Reading an antibody interface on a bacterial cytoplasmic protein

The target, a bacterial cytoplasmic protein: MVIGLCRLELLLHGNYSLKGKRQVVKSVVERARQRFNISIAEVEDQDLWQKAVLGICTVSNDRQRVNSILDQVLNFIENTNLAEVTDSQIEIMNV

The starting antibody Fv: VH: QVKLVESGGGVVQPGRSLRLSCEASGFTTSSSAVHWVRQAPGKGLEWVAVITSVNDKTYYADSVKGRFTISRDNSKNTVFMQMDSLRAEDTAVYYCHRKDYKSGRYSSYWGQGTLVTVSS VL: DIQMTQSPSTLSASVGDRVTITCRASQSIGGYLAWYQQKAGKAPKLLIYKASSLQSGVPSRFSGSGSETDFTLTISSLQPDDVATYYCQQGYRSRWTFGQGTKVEIK

Predicted structure:
Amino acid sequence: MVIGLCRLELLLHGNYSLKGKRQVVKSVVERARQRFNISIAEVEDQDLWQKAVLGICTVSNDRQRVNSILDQVLNFIENTNLAEVTDSQIEIMNV
Amino acid sequence: QVKLVESGGGVVQPGRSLRLSCEASGFTTSSSAVHWVRQAPGKGLEWVAVITSVNDKTYYADSVKGRFTISRDNSKNTVFMQMDSLRAEDTAVYYCHRKDYKSGRYSSYWGQGTLVTVSS
Amino acid sequence: DIQMTQSPSTLSASVGDRVTITCRASQSIGGYLAWYQQKAGKAPKLLIYKASSLQSGVPSRFSGSGSETDFTLTISSLQPDDVATYYCQQGYRSRWTFGQGTKVEIK
Repeated sequence: MVIGLCRLELLLHGNYSLKGKRQVVKSVVERARQRFNISIAEVEDQDLWQKAVLGICTVSNDRQRVNSILDQVLNFIENTNLAEVTDSQIEIMNV
Repeated sequence: QVKLVESGGGVVQPGRSLRLSCEASGFTTSSSAVHWVRQAPGKGLEWVAVITSVNDKTYYADSVKGRFTISRDNSKNTVFMQMDSLRAEDTAVYYCHRKDYKSGRYSSYWGQGTLVTVSS
Repeated sequence: DIQMTQSPSTLSASVGDRVTITCRASQSIGGYLAWYQQKAGKAPKLLIYKASSLQSGVPSRFSGSGSETDFTLTISSLQPDDVATYYCQQGYRSRWTFGQGTKVEIK
């Protein structure tokens, strides 16, 4: 069984309220969840106006499949142009 | 085990070019951002550039923008930095940097550095 | 760019002393601050990430504190092995910046 984990850091340029950040994060999370078979949520920096950290995970029987799904999710999120990706880290584990 | 190796440094005249390489091995993550950081002799650390893990976006310090170009070749697990129109103030040891994320913990990895000397 | 100002530039202390280095950011960076140690002729070594998280293998006499704009690295009891230059670095943006460094010496 193969699990993929991703920690994704986002910077929301020009956002000056927590409400505005929550709207952007909610949009990103919902759009990604709708397109991909993943679990995704904001996991850190909930109190920051311009930073968000998303946790993303998926499961498959194939390391290449897991890596491909996570790469597609990251490309999708980047291509929304709603936030700058300032860091991303992918860990693929055989369990 | 896990390591980064810089190469391509040397002595060049102002206005010339060099290409630096940062080769990664032993990392458990599939891709990560690679930063270049330089240190002039006797001086502090100065950030130079980054290539991100998502869409290979690039960002540059103002002092090098338009002269330096960072790129990635995933087939060789290598990041390159093309340095054009070199100036004396570009003289420094150049380090590459990458994180590794394992079991919820970060590790920070630096290469040994490669020396670039720009002088007449 | 986000400016990082370290203080002091040079610090001399005795073995066993408590040493404090400060770093100030020109804007809020949340907790996105790292501390590095660099010994002569070596690459930098990560001590503290995310303002206060101790990197694996770093002695517990090192600690980091602060948030937003004001950050502190503390060495609770200075040892000879701690002679080095220390840098703070913001990772809030993709465009990093470093403090100018603090050189720590033994009296």

The site spans strands bearing Arg7, Leu11, Lys51 and Glu84 through Ile92, helical residues including Arg63, Leu74 and Glu78, and loop residues such as Asp45. Antibody residues are marked VH or VL, and unmarked residues belong to the target. Numbering runs sequentially along each chain. All structures and binding effects are computed estimates, untested by experiment. Each design is compared with the baseline, the best design so far.

1. Problem: VH Ser53 hydrogen-bonds to Ser88, VH Val54 rests against Leu74 and Glu78, and VL Tyr92 lies on Leu11 and Lys51, its backbone bonding to Lys51. Is VH p.Ser53Gly + VH p.Val54Thr + VL p.Tyr92Met expected to enhance or reduce affinity? Solution: Expected to reduce it sharply. No reliable binding arrangement emerges. Losing a hydroxyl, a nonpolar methyl and an aromatic ring together may remove too much support.

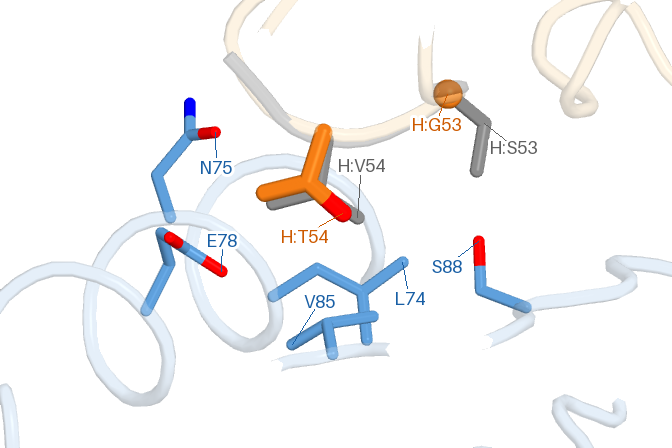
VH p.Val54Thr + VH p.Ser53Gly, overlaid on the earlier pose near Leu74, Glu78 and Ser88, with old side chains gray, new ones orange and target residues blue. Here and below, any dashes link polar atoms that lie close in one sampled model; the description keeps to bonds found in a majority of the models.

2. Problem: VH Tyr101 leans on Gln89, and VL Tyr92 on Leu11 and Lys51. Does VH p.Tyr101Ser + VL p.Tyr92Ser give the target a stronger partner? Solution: No, a much weaker one is predicted. Neither serine holds a contact, the antibody shifts, and VH bonds to Ser88 and Gln89 disappear. Serine is probably too small to stand in for these rings.

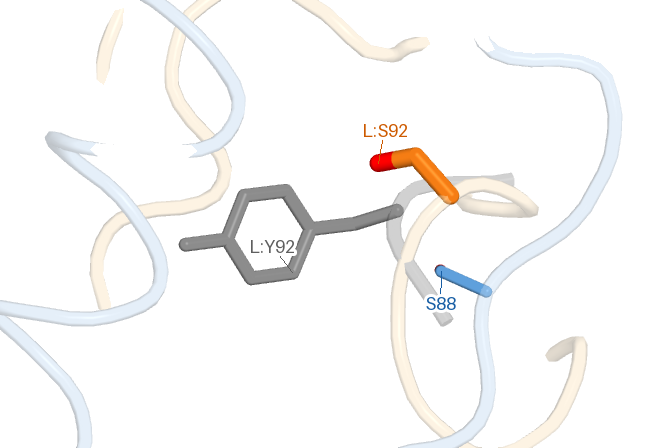
VL p.Tyr92Ser near Ser88, with the old binder overlaid on the new pose.

3. Problem: VH Val54 touches Leu74 and Glu78, VH Lys99 forms a salt bridge with Asp87, and VH Tyr106 bonds to Arg7 while lying against it and Gln89. Would VH p.Val54Asn + VH p.Lys99Arg + VH p.Tyr106Ser make a better binder? Solution: No, a far worse one in the model, with no dependable pose. Arginine keeps the charge, so the lost nonpolar and aromatic surfaces are likelier causes.

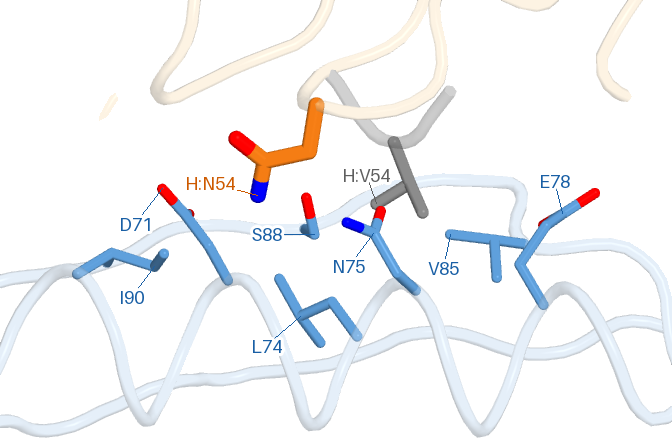
VH p.Val54Asn, overlaid on the earlier pose near Leu74, Glu78 and Val85.

4. Problem: VH Ser30 bonds to Asn67, and the VH Ser103 backbone to Glu91. VL Tyr32 contacts Glu9, Asp45 and Lys51 and hydrogen-bonds to Asp45. Does VH p.Ser30Arg + VH p.Ser103Ala + VL p.Tyr32Phe bind more tightly? Solution: No, less tightly, by prediction. VH Arg30 keeps Asn67 and adds an Asp71 salt bridge and a backbone bond to Ile90, while VH Ala103 retains Glu91. VL Phe32 gains Leu48 but loses Glu9 and the Asp45 bond, and VH Ser32 releases Gln89. These losses may outweigh the gains.

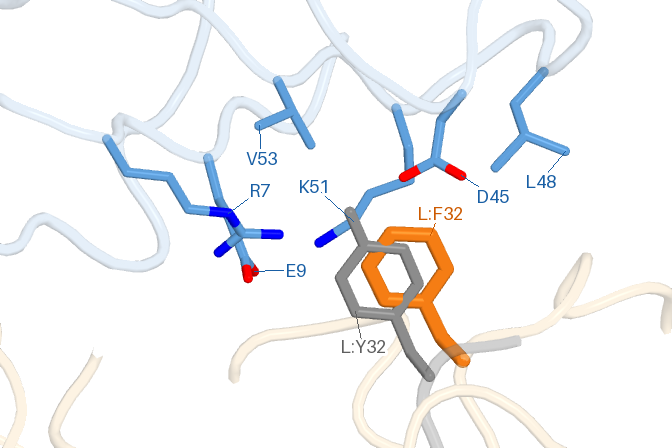
VL p.Tyr32Phe among Glu9, Asp45, Leu48 and Lys51.

5. Problem: VH Ser53 bonds to Ser88, while VL Arg93 only grazes Leu11 and Thr86. How does VH p.Ser53Ile + VL p.Arg93Thr compare in affinity? Solution: It is predicted to outperform the baseline and takes its place. VH Ile53 nestles against Leu74, Ser88, Gln89 and Ile90, while VL Thr93 remains peripheral. VH Ser32 releases Gln89, but backbone bonds form from VH Thr28 to Arg63, VH Thr29 to Ile92 and VH Ser31 to Ile90. Filling a partly hydrophobic patch plausibly seats the neighboring loop, although neither replacement is tested alone.

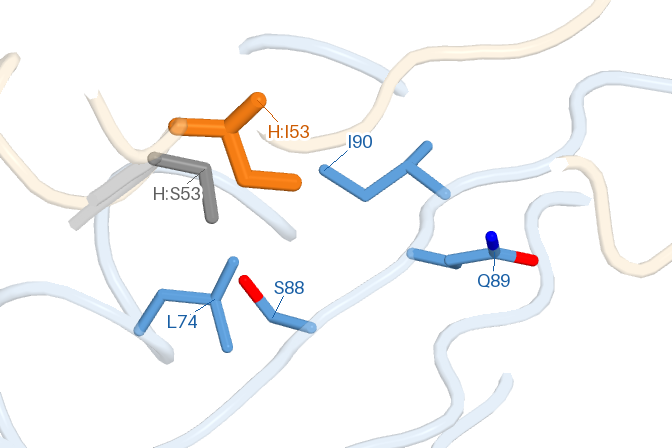
VH p.Ser53Ile beside Leu74, Ser88, Gln89 and Ile90.

6. Problem: VH Lys57 forms a salt bridge with Glu78, and the VH Ser103 backbone bonds to Glu91. Is binding preserved, improved or reduced after VH p.Lys57His + VH p.Ser103His? Solution: Greatly reduced, the model suggests. The antibody sits differently, and neither histidine finds a stable partner. Shorter and mostly uncharged, histidine probably cannot reproduce the salt bridge.

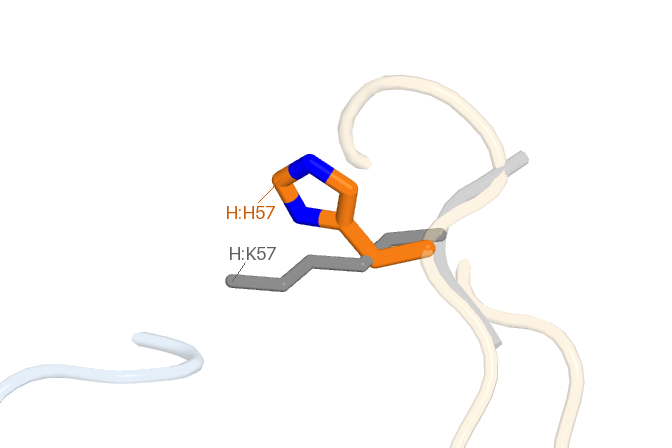
VH p.Lys57His, with the old binder overlaid on the new pose and no target residue close enough to draw.

7. Problem: VH Ala33 brushes Asp87 and Ser88, and VH Lys99 pairs with Asp87. VH Tyr101 now rests on Arg7 and Gln89, with a backbone bond to Gln89. Is VH p.Ala33Asn + VH p.Lys99Arg + VH p.Tyr101Phe expected to enhance or reduce affinity? Solution: Expected to enhance it, and all three replacements enter the baseline. VH Asn33 bonds to Asp87, while VH Arg99 leaves that residue and just reaches Gln89. VH Phe101 keeps the packing without the backbone bond. Asparagine's amide may serve Asp87 well, but the credit cannot be divided.

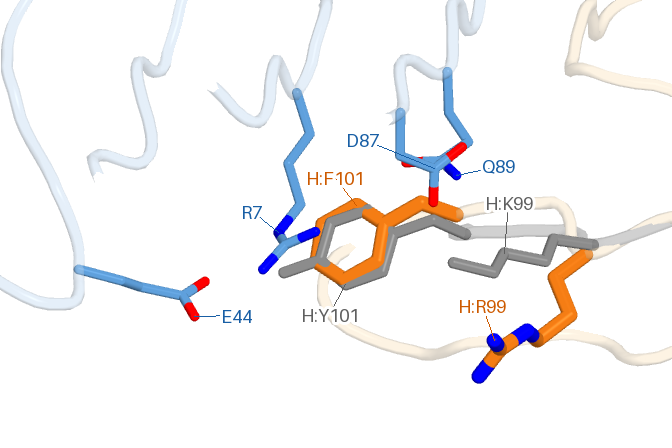
VH p.Tyr101Phe + VH p.Lys99Arg near Arg7, Asp87 and Gln89.

8. Problem: VH Val54 meets Leu74 and Glu78, VL Ser94 bonds to Glu84, and VL Arg95 has no lasting contact. Does VH p.Val54Ile + VL p.Ser94Ala + VL p.Arg95Lys give the target a stronger partner? Solution: No, a weaker one is predicted. VH Ile54 adds Val85, VL Ala94 trades the Glu84 bond for packing on Thr86, and VL Lys95 stays unengaged. VH Thr28 also loses Arg63. The contacts do not single out a cause.

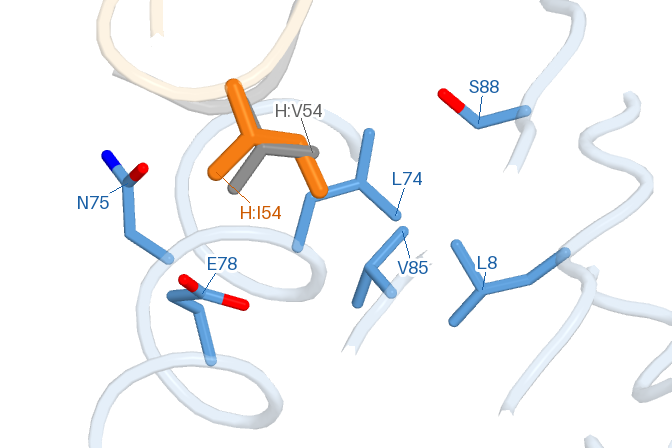
VH p.Val54Ile near Leu74, Glu78 and Val85.

9. Problem: VH Val54 sits on Leu74 and Glu78, and VL Tyr92 on Leu11 and Lys51. Would VH p.Val54Ile + VL p.Tyr92Phe make a better binder? Solution: No, a roughly equivalent one is predicted, so the baseline stays. VL Phe92 keeps every contact, suggesting that the hydroxyl is dispensable. VH Ile54 gains Val85 while VH Ile53 loses Leu74, perhaps an even exchange.

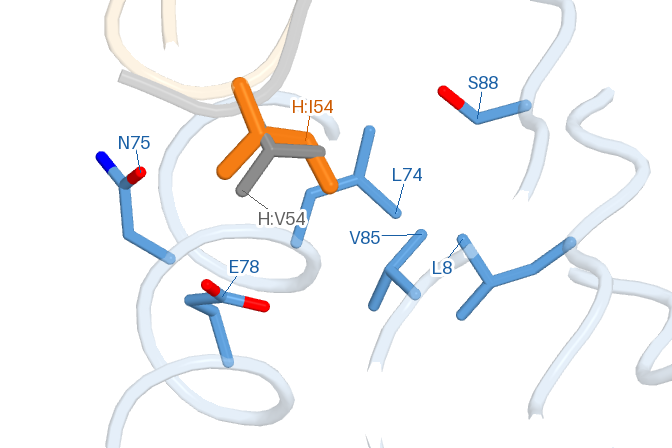
VH p.Val54Ile beside Leu8, Leu74, Glu78 and Val85.

10. Problem: VH Ser31 bonds backbone to backbone with Ile90, and VH Asp100 skims Gln89. Does VH p.Ser31Thr + VH p.Asp100Ala bind more tightly? Solution: No, less tightly in the model. VH Thr31 keeps the bond and adds packing on Ile90, VH Ala100 remains marginal, and the VH Phe101 backbone bonds to Gln89. However, VH Thr28 and VH Thr29 lose Arg63 and Ile92, suggesting that their loop is unsettled.

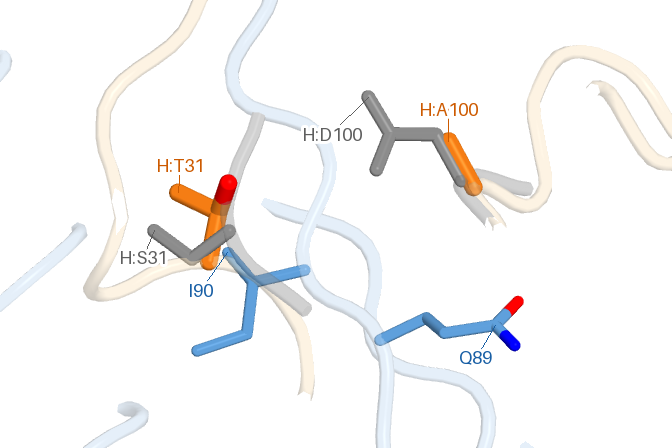
VH p.Ser31Thr + VH p.Asp100Ala near Gln89 and Ile90.

11. Problem: VH Val54 contacts Leu74 and Glu78, VH Asn55 bonds to Asn75, and VL Tyr92 covers Leu11 and Lys51. How does VH p.Val54Ile + VH p.Asn55Arg + VL p.Tyr92Phe compare in affinity? Solution: It is predicted to match the baseline closely and is not adopted. VH Arg55 bonds to Asn79 instead, VH Ile54 adds Val85, and VL Phe92 holds its contacts. VH Ile53 loses Leu74 and Gln89, so gains and losses may cancel.

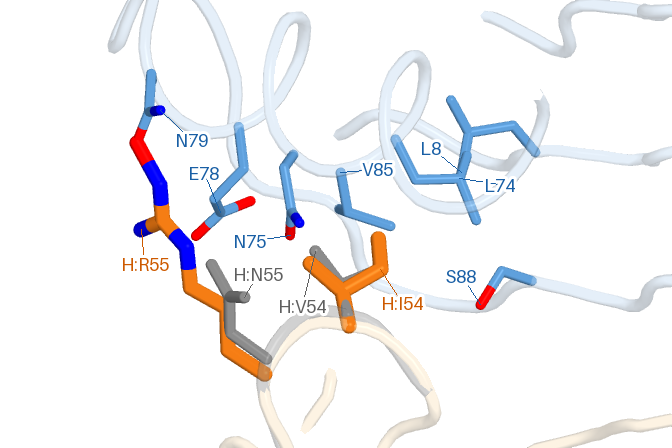
VH p.Val54Ile + VH p.Asn55Arg near Leu74, Asn75, Asn79 and Val85.

12. Problem: VH Ser30 now only brushes Ile90, VH Val54 lies against Leu74 and Glu78, and VH Tyr106 bonds to Arg7. Is binding preserved, improved or reduced after VH p.Ser30Asn + VH p.Val54Pro + VH p.Tyr106Met? Solution: Heavily reduced, by prediction. The antibody slips, none of the new residues holds a contact, and the bonds to Arg63 and Ile92 break. Proline may distort its loop, and methionine lacks tyrosine's hydroxyl.

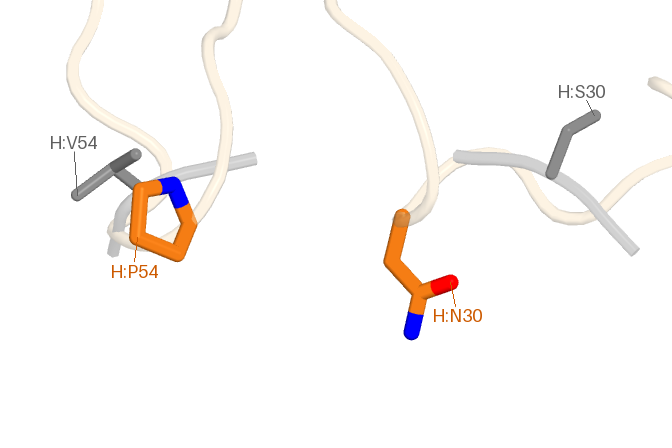
VH p.Val54Pro + VH p.Ser30Asn, with the old binder overlaid on the new pose and no target residue close enough to draw.

13. Problem: VH Thr28 and VH Thr29 make backbone bonds to Arg63 and Ile92, respectively. Is VH p.Thr28Val + VH p.Thr29Asp expected to enhance or reduce affinity? Solution: Expected to do neither, leaving the baseline unchanged. VH Val28 nearly lets go of Arg63, but VH Asp29 forms a salt bridge with it and keeps Ile92. One link to Arg63 apparently substitutes for another.

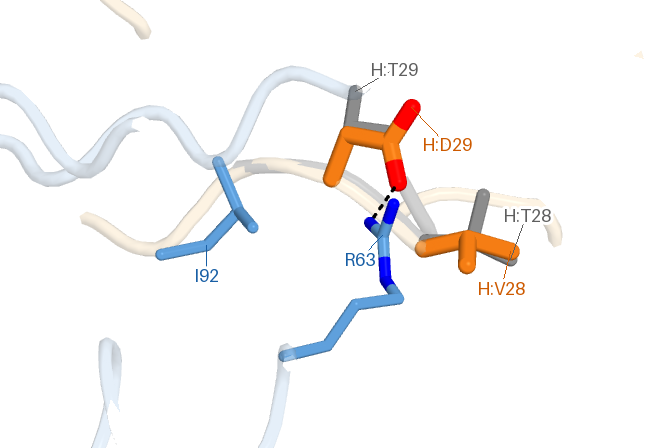
VH p.Thr29Asp + VH p.Thr28Val near Arg63 and Ile92.

14. Problem: VH Asn55 bonds to Asn75, and VL Ser94 to Glu84. Does VH p.Asn55Arg + VL p.Ser94Ala give the target a stronger partner? Solution: No, a comparable one is predicted, and the baseline stands. VH Arg55 lies along Asn75 and bonds to Asn79, while VL Ala94 rests on Thr86. Both original bonds seem exchangeable for other contacts.

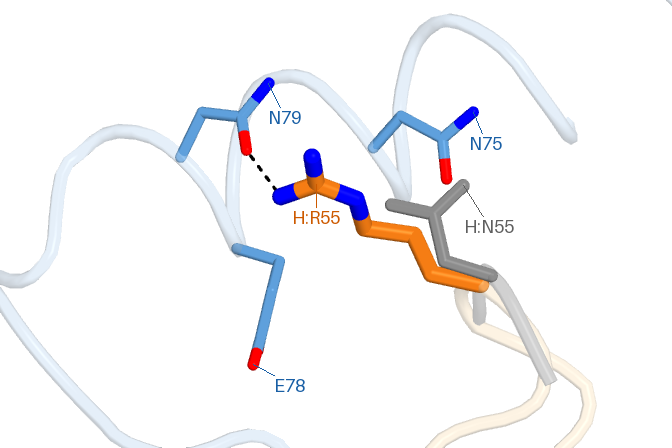
VH p.Asn55Arg near Asn75, Glu78 and Asn79.

15. Problem: The VH Thr28 backbone bonds to Arg63, and VH Lys57 pairs with Glu78. Would VH p.Thr28Asn + VH p.Lys57Met make a better binder? Solution: No, a much worse one is predicted. The antibody adopts another pose, with VH Asn28 unengaged and VH Met57 against His13. Methionine resembles lysine in length but lacks its charge, which, alongside design 6, suggests that the salt bridge matters.

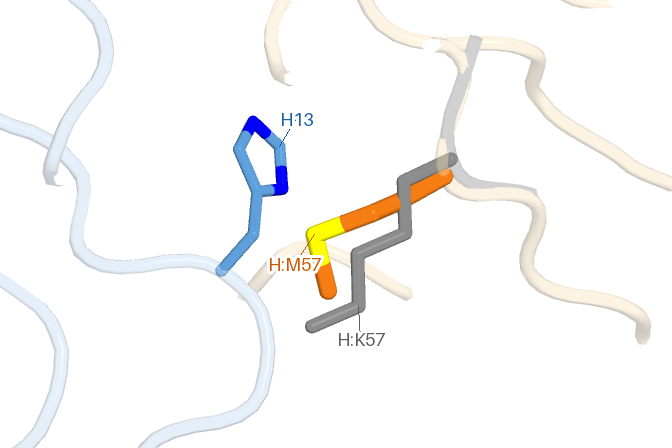
VH p.Lys57Met near His13, with the old binder overlaid on the new pose.

16. Problem: VL Tyr32 contacts Glu9 and Lys51 and bonds to Asp45, while VL Tyr92 engages Leu11 and Lys51. Does VL p.Tyr32Phe + VL p.Tyr92Ala bind more tightly? Solution: No, far less tightly by prediction, and no convincing pose is found. Removing one tyrosine's hydroxyl and the other's ring probably weakens both supports around Lys51.

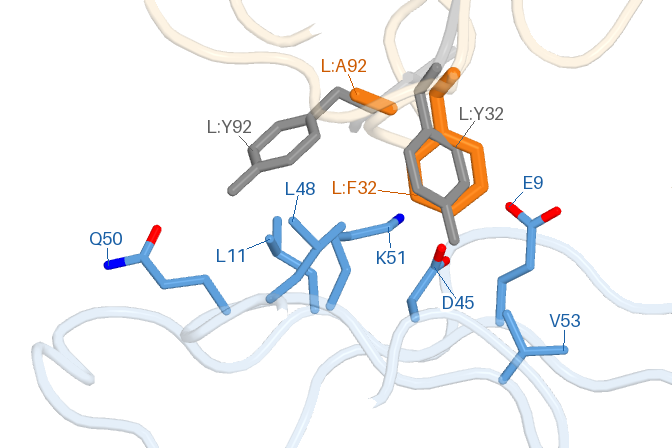
VL p.Tyr32Phe + VL p.Tyr92Ala, overlaid on the earlier pose near Leu11, Asp45 and Lys51.

17. Problem: VH Ile53 fits against Leu74, Ser88, Gln89 and Ile90, VH Tyr59 grazes Glu84 and Val85, and VL Tyr92 lies on Leu11 and Lys51. How does VH p.Ile53Lys + VH p.Tyr59Asn + VL p.Tyr92Ile compare in affinity? Solution: It is predicted to fall far short, with no trustworthy pose. A charge beside Leu74 and Ile90 is probably costly, and isoleucine may not replace a flat ring.

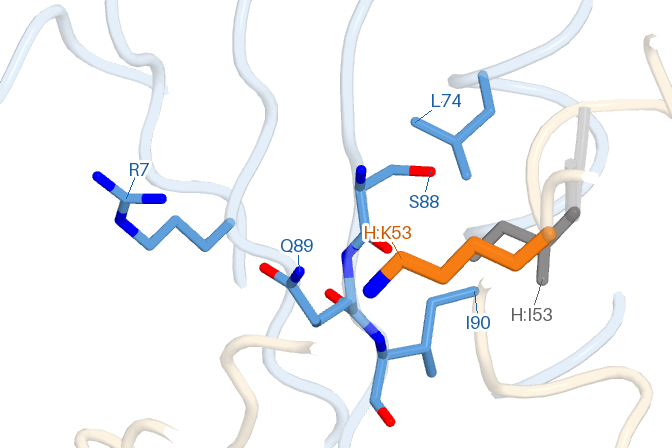
VH p.Ile53Lys, overlaid on the earlier pose near Leu74, Ser88, Gln89 and Ile90.

The best overall is design 7, which has a confidently modeled interface and is predicted to bind far better than the start. It carries VH p.Ala33Asn + VH p.Ser53Ile + VH p.Lys99Arg + VH p.Tyr101Phe + VL p.Arg93Thr.

Its sequence: VH: QVKLVESGGGVVQPGRSLRLSCEASGFTTSSSNVHWVRQAPGKGLEWVAVITIVNDKTYYADSVKGRFTISRDNSKNTVFMQMDSLRAEDTAVYYCHRRDFKSGRYSSYWGQGTLVTVSS VL: DIQMTQSPSTLSASVGDRVTITCRASQSIGGYLAWYQQKAGKAPKLLIYKASSLQSGVPSRFSGSGSETDFTLTISSLQPDDVATYYCQQGYTSRWTFGQGTKVEIK

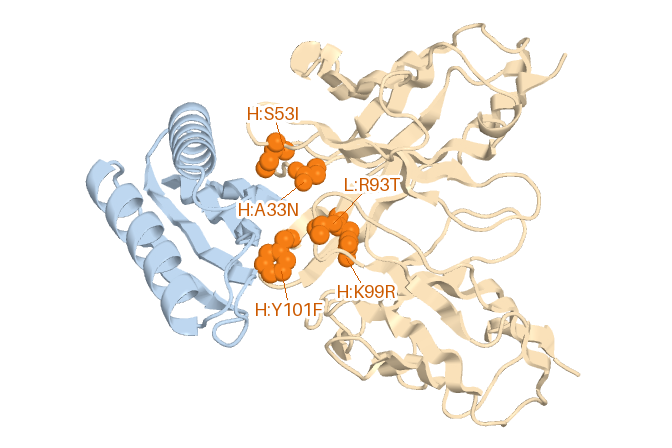
The final complex, with the target pale blue, the binder pale orange and side chains that differ from the start as orange spheres.

Although replacements are always tested in groups, the predictions favor a recognizable partner for this target. It has nonpolar side chains beside Leu74, with isoleucine at VH 53 and valine or isoleucine at VH 54. It places aromatic rings at VH 101, against Arg7 and Gln89, and at VL 92, against Leu11 and Lys51. Its polar contacts include VH Asn33 to Asp87, VH Lys57 to Glu78, VH Tyr106 to Arg7, and VL Tyr32 to Asp45. The loop from VH 28 to VH 31 engages Arg63 and the backbones of Ile90 and Ile92, while VH 55 and VL 94 allow some variation.

The predictions disfavor designs that strip those rings, remove the VL Tyr32 hydroxyl or the VH Lys57 charge, put a charge at VH 53, or place a polar residue or proline at VH 54. They also favor preserving the backbone bonds to the target's strand over adding packing at their expense.